Biochemist: The target is the sulfurtransferase-like selenium metabolism protein YedF from Clostridia, possibly just one domain of it.

Target sequence: MNGLRDRKLQGTQRDSDYYLGLTQPEGFSTQLEPQENLLLLVTAAGIGRGSEELGQLLMKKFFRALSEQGGLGKVIIFLNSGVYLTCAGSSVLEYLCELEKDGAQIFSCATSLEHYQLRELLCIGKILDVYGILDYLQKIPRVIYL

Starting binder: GYIELKDLKEDKLYPVLLRQDGDDYLTVFARKKDGKYTFYPGKSKEINIDISKYDEKDIKVIKQ

This is the structural model for those sequences.
């Protein structure tokens, strides 16, 4: 442990469901490798414009590759048609489960789930409303938009 | 993460990935009630799944 830094800089572990980035636990002197927390904002079921089939294949390949890197430090928020990816029938559920197991936080937009009538088909992650999504966007400096 | 099928909470619905051939998974929902497992494809009527045909490694219950 780096003796100069107490993981409880704010003095407490947060009790909320979102991951805590304010304090650092003791005993392991783990500074994360040269990595920062990363927010992936996934706004469609496929990557890019063009063939829908290709865009969906690319999204699958992307999440497979991402799962091989590990989920630590990643927050992944699905909104709009991206919420299909966290629901039954999605080809990426296995990869999302591996990412979550490895420390990723996975969220789906409540409004989007309602719009597509997918609330009862959600398979992984938790639900955020617009205020929760905004909070993550404001506190995580690196954002990748898909 | 995953849990094991035997560890489902009573009368709670869980997504379950059932490995097919290769890298394909069938997604169903499972409910445990009074020692009996019932499977659903989503919002529709229950379906018959013979879970005994799957090895434990091919059944992945998504933790809720």
């Amino acid at each position: 442990m780096n003796g100069l830094r107490d993981r409880k800089l704010q003095g407490t572990q947060r009790d909320s469901d979102y991951y805590l980035g304010l304090t650092q636990p003791e005993g392991f002197s783990t500074q994360l490798e040269p990595q920062e927390n990363l927010l992936l904002l996934v706004t469609a079921a496929g990557i890019g414009r063009g063939s829908e089939e290709l865009g969906q294949l690319l999204m699958k390949k992307f999440f497979r590759a991402l799962s091989e890197q590990g989920g630590l430090g990643k927050v992944i928020i699905f909104l709009n048609s991206g919420v299909y990816l966290t629901c039954a029938g999605s080809s990426v559920l296995e990869y999302l489960c591996e990412l979550e197991k490895d420390g990723a936080q996975i969220f789906s937009c409540a409004t989007s789930l309602e719009h597509y009538q997918l609330r009862e088909l959600l398979c992984i992650g938790k639900i955020l409303d617009v205020y929760g999504i905004l909070d993550y966007l404001q506190k995580i400096p690196r954002v990748i938009y898909l | 993460g995953y849990i094991e099928l035997k560890d489902l909470k009573e009368d709670k619905l869980y997504p379950v990935l059932l490995r097919q051939d290769g890298d394909d998974y069938l997604t169903v929902f499972a409910r445990k009630k009074d020692g009996k497992y019932t499977f659903y494809p989503g919002k529709s009527k229950e379906i018959n799944i013979d879970i005994s045909k799957y090895d434990e490694k091919d059944i992945k219950v998504i933790k809720q």

Structural biologist: Every structure and outcome here is a computer prediction, with binding judged from a modelled interface rather than measured.

Biochemist: The binder's Y2 sits in a loop, against C97 on a target helix. What does Y2M do?

Structural biologist: The variant ranks far below the starting design, our baseline, and the model cannot place it reliably. A flexible methionine may cover C97 less well than a flat ring.

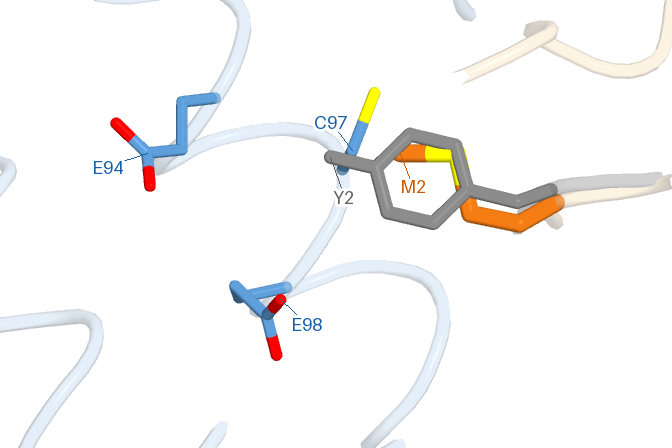
Y2M laid onto the baseline pose near target E94, C97 and E98, with the old side chain gray, the new one orange and target residues blue. In every panel, a dashed line is a polar contact in that particular model; some don't hold up in repeat predictions, and the text doesn't count them.

Biochemist: Next door, G1 makes a backbone hydrogen bond to the target's E100. How about G1S?

Structural biologist: Predicted binding is weaker, and the docking becomes uncertain. Even a small side chain may disturb the backbone's approach to E100.

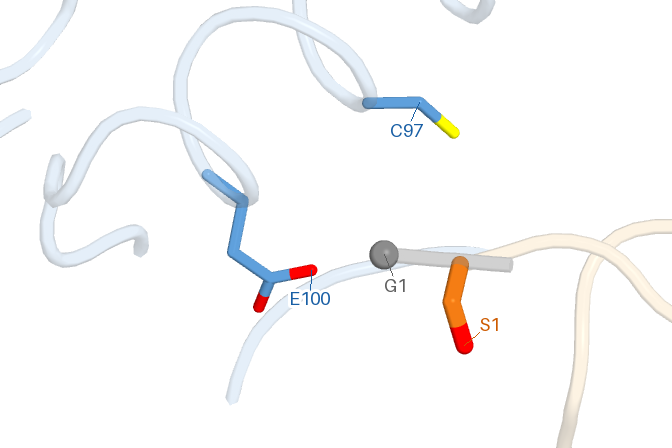
G1S with target C97 and E100.

Biochemist: The binder's K43 lies against the target's E120 in a salt bridge, and its Q64 hydrogen-bonds to the backbone of target C123. What if these loop residues get K43V and Q64H?

Structural biologist: Predicted affinity falls sharply, with no dependable binding mode. Valine cannot form the salt bridge and histidine may miss the hydrogen bond, but I can't separate their effects.

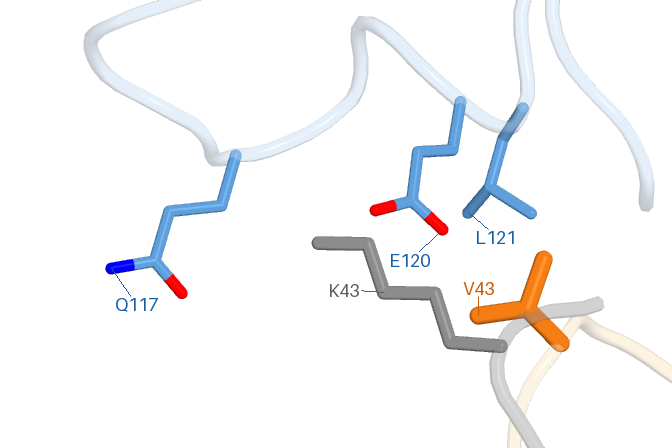
K43V with target Q117, E120 and L121.

Biochemist: And Y2L with K60H? Y2 touches C97, while the binder's K60, on strand 4, forms a salt bridge with the target's E94.

Structural biologist: That pair scores far below the baseline, and its placement is unclear. Leucine lacks the ring, and histidine is shorter than lysine and mostly neutral. Either could be responsible.

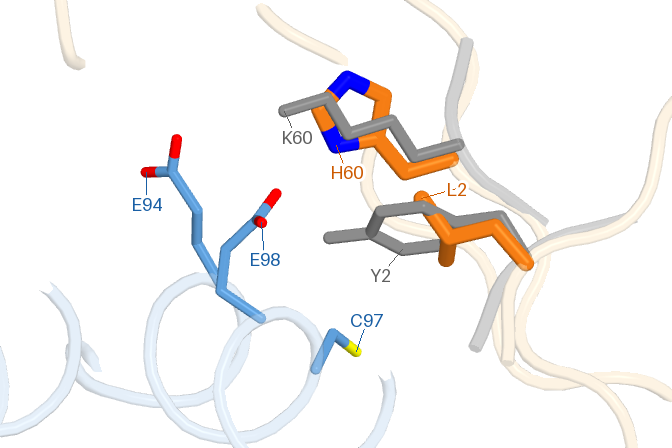
Y2L and K60H laid onto the baseline pose near target E94, C97 and E98.

Biochemist: What does Y2F do to that contact with C97?

Structural biologist: It is predicted to be harmless, ranking about level, so the baseline keeps tyrosine. F2 rests against both C97 and E94, and the binder's D23 gains a salt bridge with the target's R64. The ring seems to matter more than the hydroxyl.

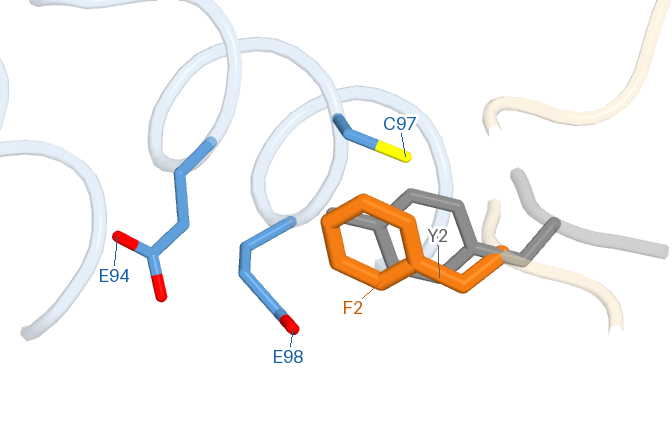
Y2F with target E94, C97 and E98.

Biochemist: On binder strand 1, L17 touches the target's L93 and E94. What about L17F together with K43L, at the lysine paired with E120?

Structural biologist: Predicted binding is much weaker, and no trustworthy arrangement emerges. Phenylalanine might crowd the helix, or the lost charge might matter. Both K43 replacements come with another mutation, so its importance remains unproven.

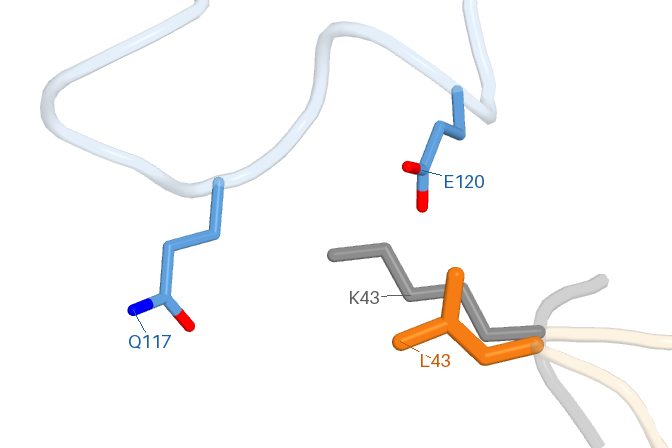
K43L laid onto the baseline pose near target Q117 and E120.

Biochemist: Back at G1, whose backbone bonds to E100, how does G1K fare?

Structural biologist: It ranks far lower, and the model is unsure where it sits. Lysine could in principle pair with the glutamate, but there may be no room for it.

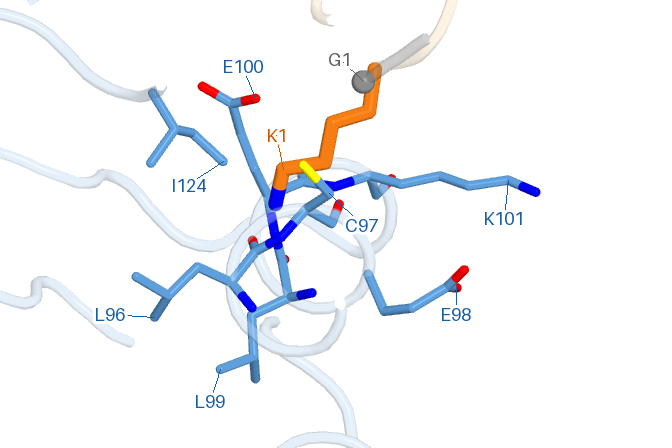
G1K laid onto the baseline pose near target residues including C97, E100 and K101.

Biochemist: And G1N, at the same contact?

Structural biologist: It is predicted to be very harmful, again without a settled position. Three different side chains all lose to glycine, suggesting a need for its small size or backbone freedom.

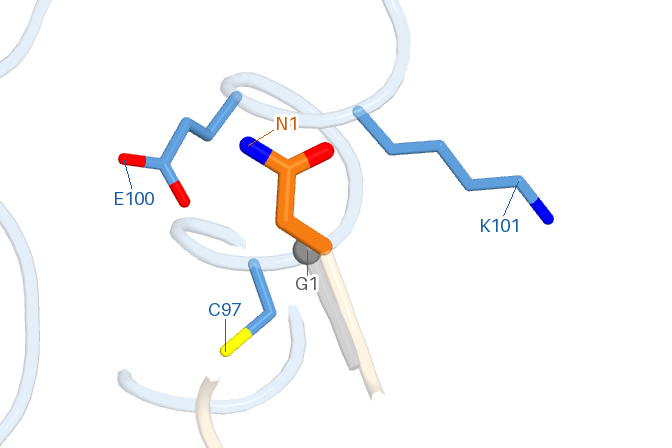
G1N laid onto the baseline pose near target C97, E100 and K101.

Biochemist: F29, on binder strand 2, contacts the target's A88, L121 and C123. What happens with F29Q?

Structural biologist: Predicted affinity falls steeply, and the complex is poorly defined. Those target side chains form a hydrophobic patch, which a polar amide probably suits less than a ring.

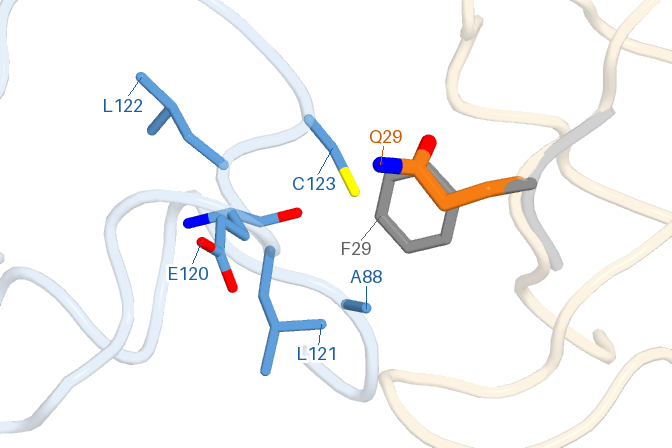
F29Q laid onto the baseline pose near target A88, L121 and C123.

Biochemist: On the same strand, T27 touches the target's A88, while D58, in a binder loop, has no lasting target contact. What about T27S with D58E?

Structural biologist: This variant ranks higher and becomes the baseline, carrying both mutations forward. S27 still touches A88 and adds a hydrogen bond to the backbone of target G89. The binder's R19 gains a salt bridge with E94, and its Y25 now meets target S91 and hydrogen-bonds to the S90 backbone. E58 stays out of steady contact. Dropping threonine's methyl may let the strand settle closer, though neither mutation is tested alone.

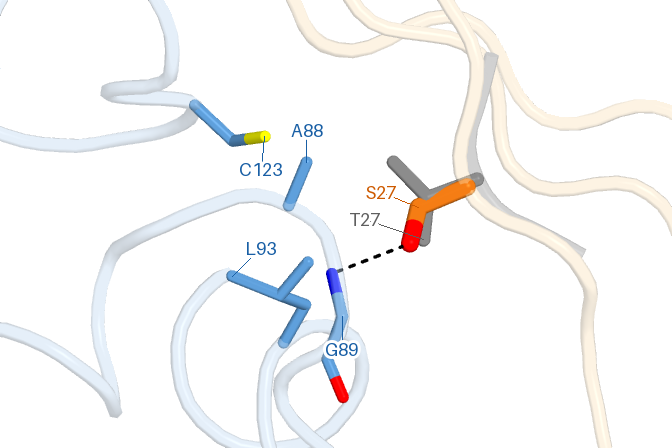
T27S with target A88, G89, L93 and C123.

Biochemist: From there, what about G1S plus D55T? G1 bonds to E100, and the binder's loop residue D55 has no regular partner on the target.

Structural biologist: It scores far below the new baseline, with doubtful docking. The earlier result makes serine the suspect, but this pair cannot settle that.

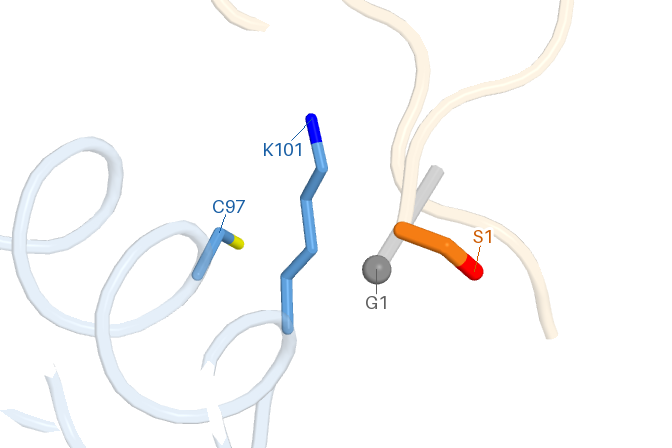
G1S with target C97 and K101.

Biochemist: How does Y2M, at the ring touching C97, behave on this baseline?

Structural biologist: Once more, predicted binding is far weaker and the placement unreliable. The aromatic ring still appears necessary.

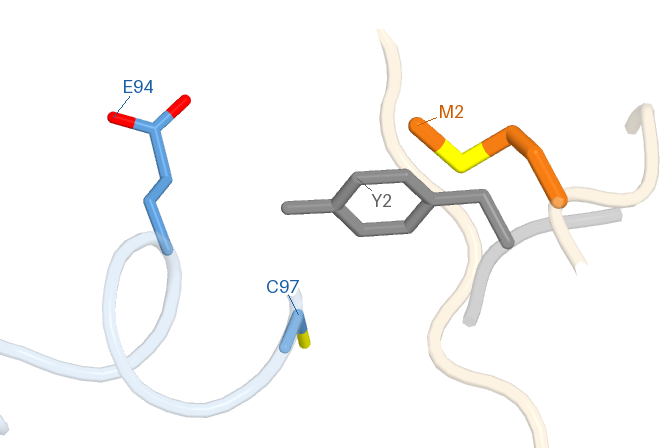
Y2M laid onto the baseline pose near target E94 and C97.

Biochemist: And G1S alone on this baseline, at the backbone contact with E100?

Structural biologist: It ranks much lower, with no convincing fit. Serine is therefore enough for a large predicted loss without D55T, consistent with a preference for glycine.

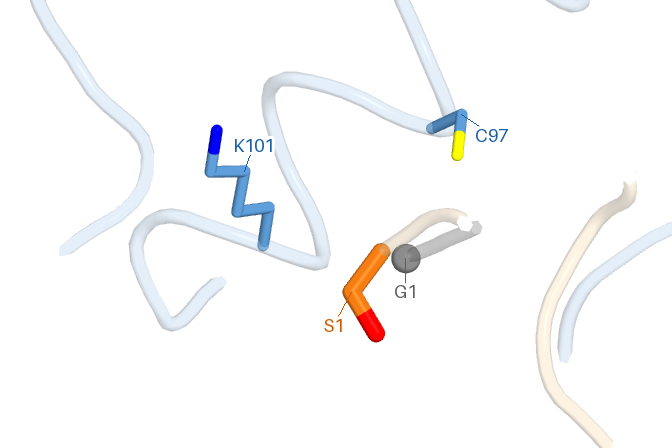
G1S with target C97 and K101.

Biochemist: P41, in a binder loop, only grazes the target's L121. What does P41W do?

Structural biologist: Predicted affinity rises greatly, and this becomes the baseline. W41 lies against both A88 and L121, while F29 gives up A88 but keeps L121 and C123. The broad indole probably covers hydrophobic surface that proline leaves exposed.

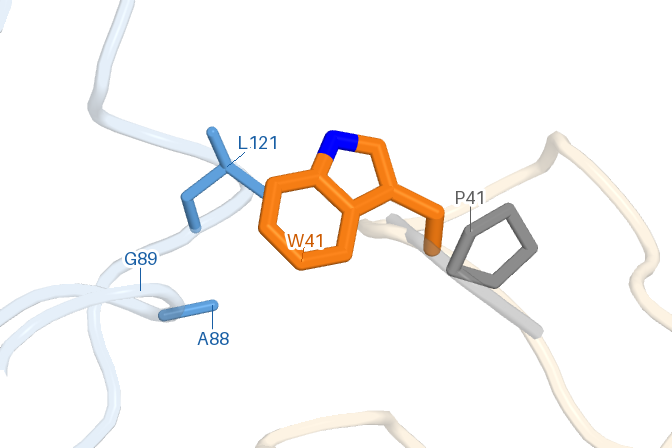
P41W with target A88, G89 and L121.

Biochemist: The binder's S27 touches A88 and hydrogen-bonds to the G89 backbone. How about S27L?

Structural biologist: That scores far below the baseline, and the model finds no secure placement. Leucine has no hydroxyl for that bond and is probably too bulky so near the target loop.

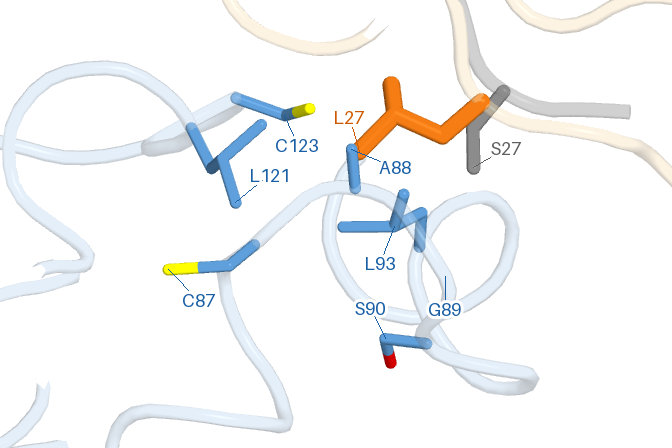
S27L laid onto the baseline pose near target residues including A88, G89 and L93.

Biochemist: Y25, on binder strand 2, now hydrogen-bonds to the target backbone at S90, S91, V92 and L93, and leans on S91, L93 and E94. What about Y25A?

Structural biologist: The mutation is predicted to be very harmful. A25 makes no persistent target contact, and a new salt bridge between the binder's D24 and the target's K60 doesn't compensate. Tyrosine likely anchors the spot where the target loop enters its helix, through both ring and hydroxyl.

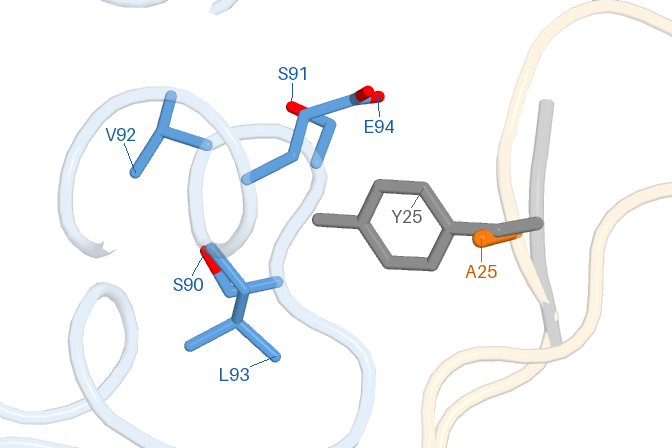
Y25A with target S90, S91, V92, L93 and E94.

Biochemist: Which design is best overall?

Structural biologist: The one carrying T27S, P41W and D58E. It ranks far above the start, with a confidently predicted interface.

Final binder: GYIELKDLKEDKLYPVLLRQDGDDYLSVFARKKDGKYTFYWGKSKEINIDISKYDEKEIKVIKQ

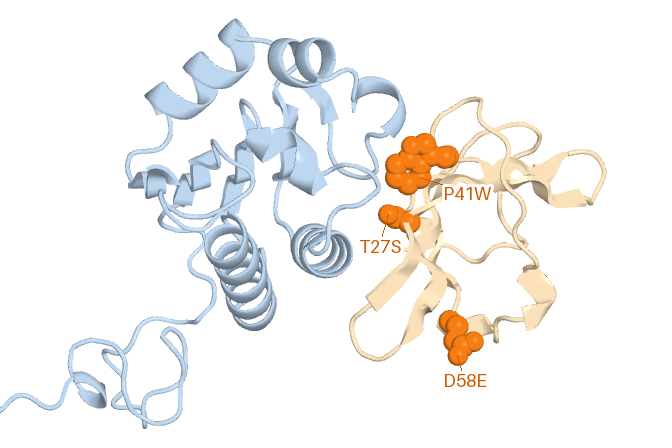
The final complex, with the target pale blue, the binder pale orange and side chains that differ from the start as orange spheres.

Biochemist: So what does this target want from a binder?

Structural biologist: The predictions favor aromatic binder residues over its hydrophobic surface: W41 and F29 on the A88, L121 and C123 patch, and tyrosine or phenylalanine at position 2 against C97. Along the target's stretch from G89 to L93, they favor Y25 and a small hydroxyl side chain at 27, both bonding to backbone. Glycine is preferred at position 1, although its E100 bond is not a steady contact in the final model.

Around this core, the binder's P15, L17 and I62 touch C123, L93 and C97 respectively. Its R19 and K60 pair with E94, D23 pairs with R64, K43 rests against E120, and Q64 bonds to the C123 backbone. None of these is tested alone, so their roles are less certain. The predictions argue against adding a side chain at 1, bulk at 27 or a polar amide at 29, and against losing the ring at 2 or 25.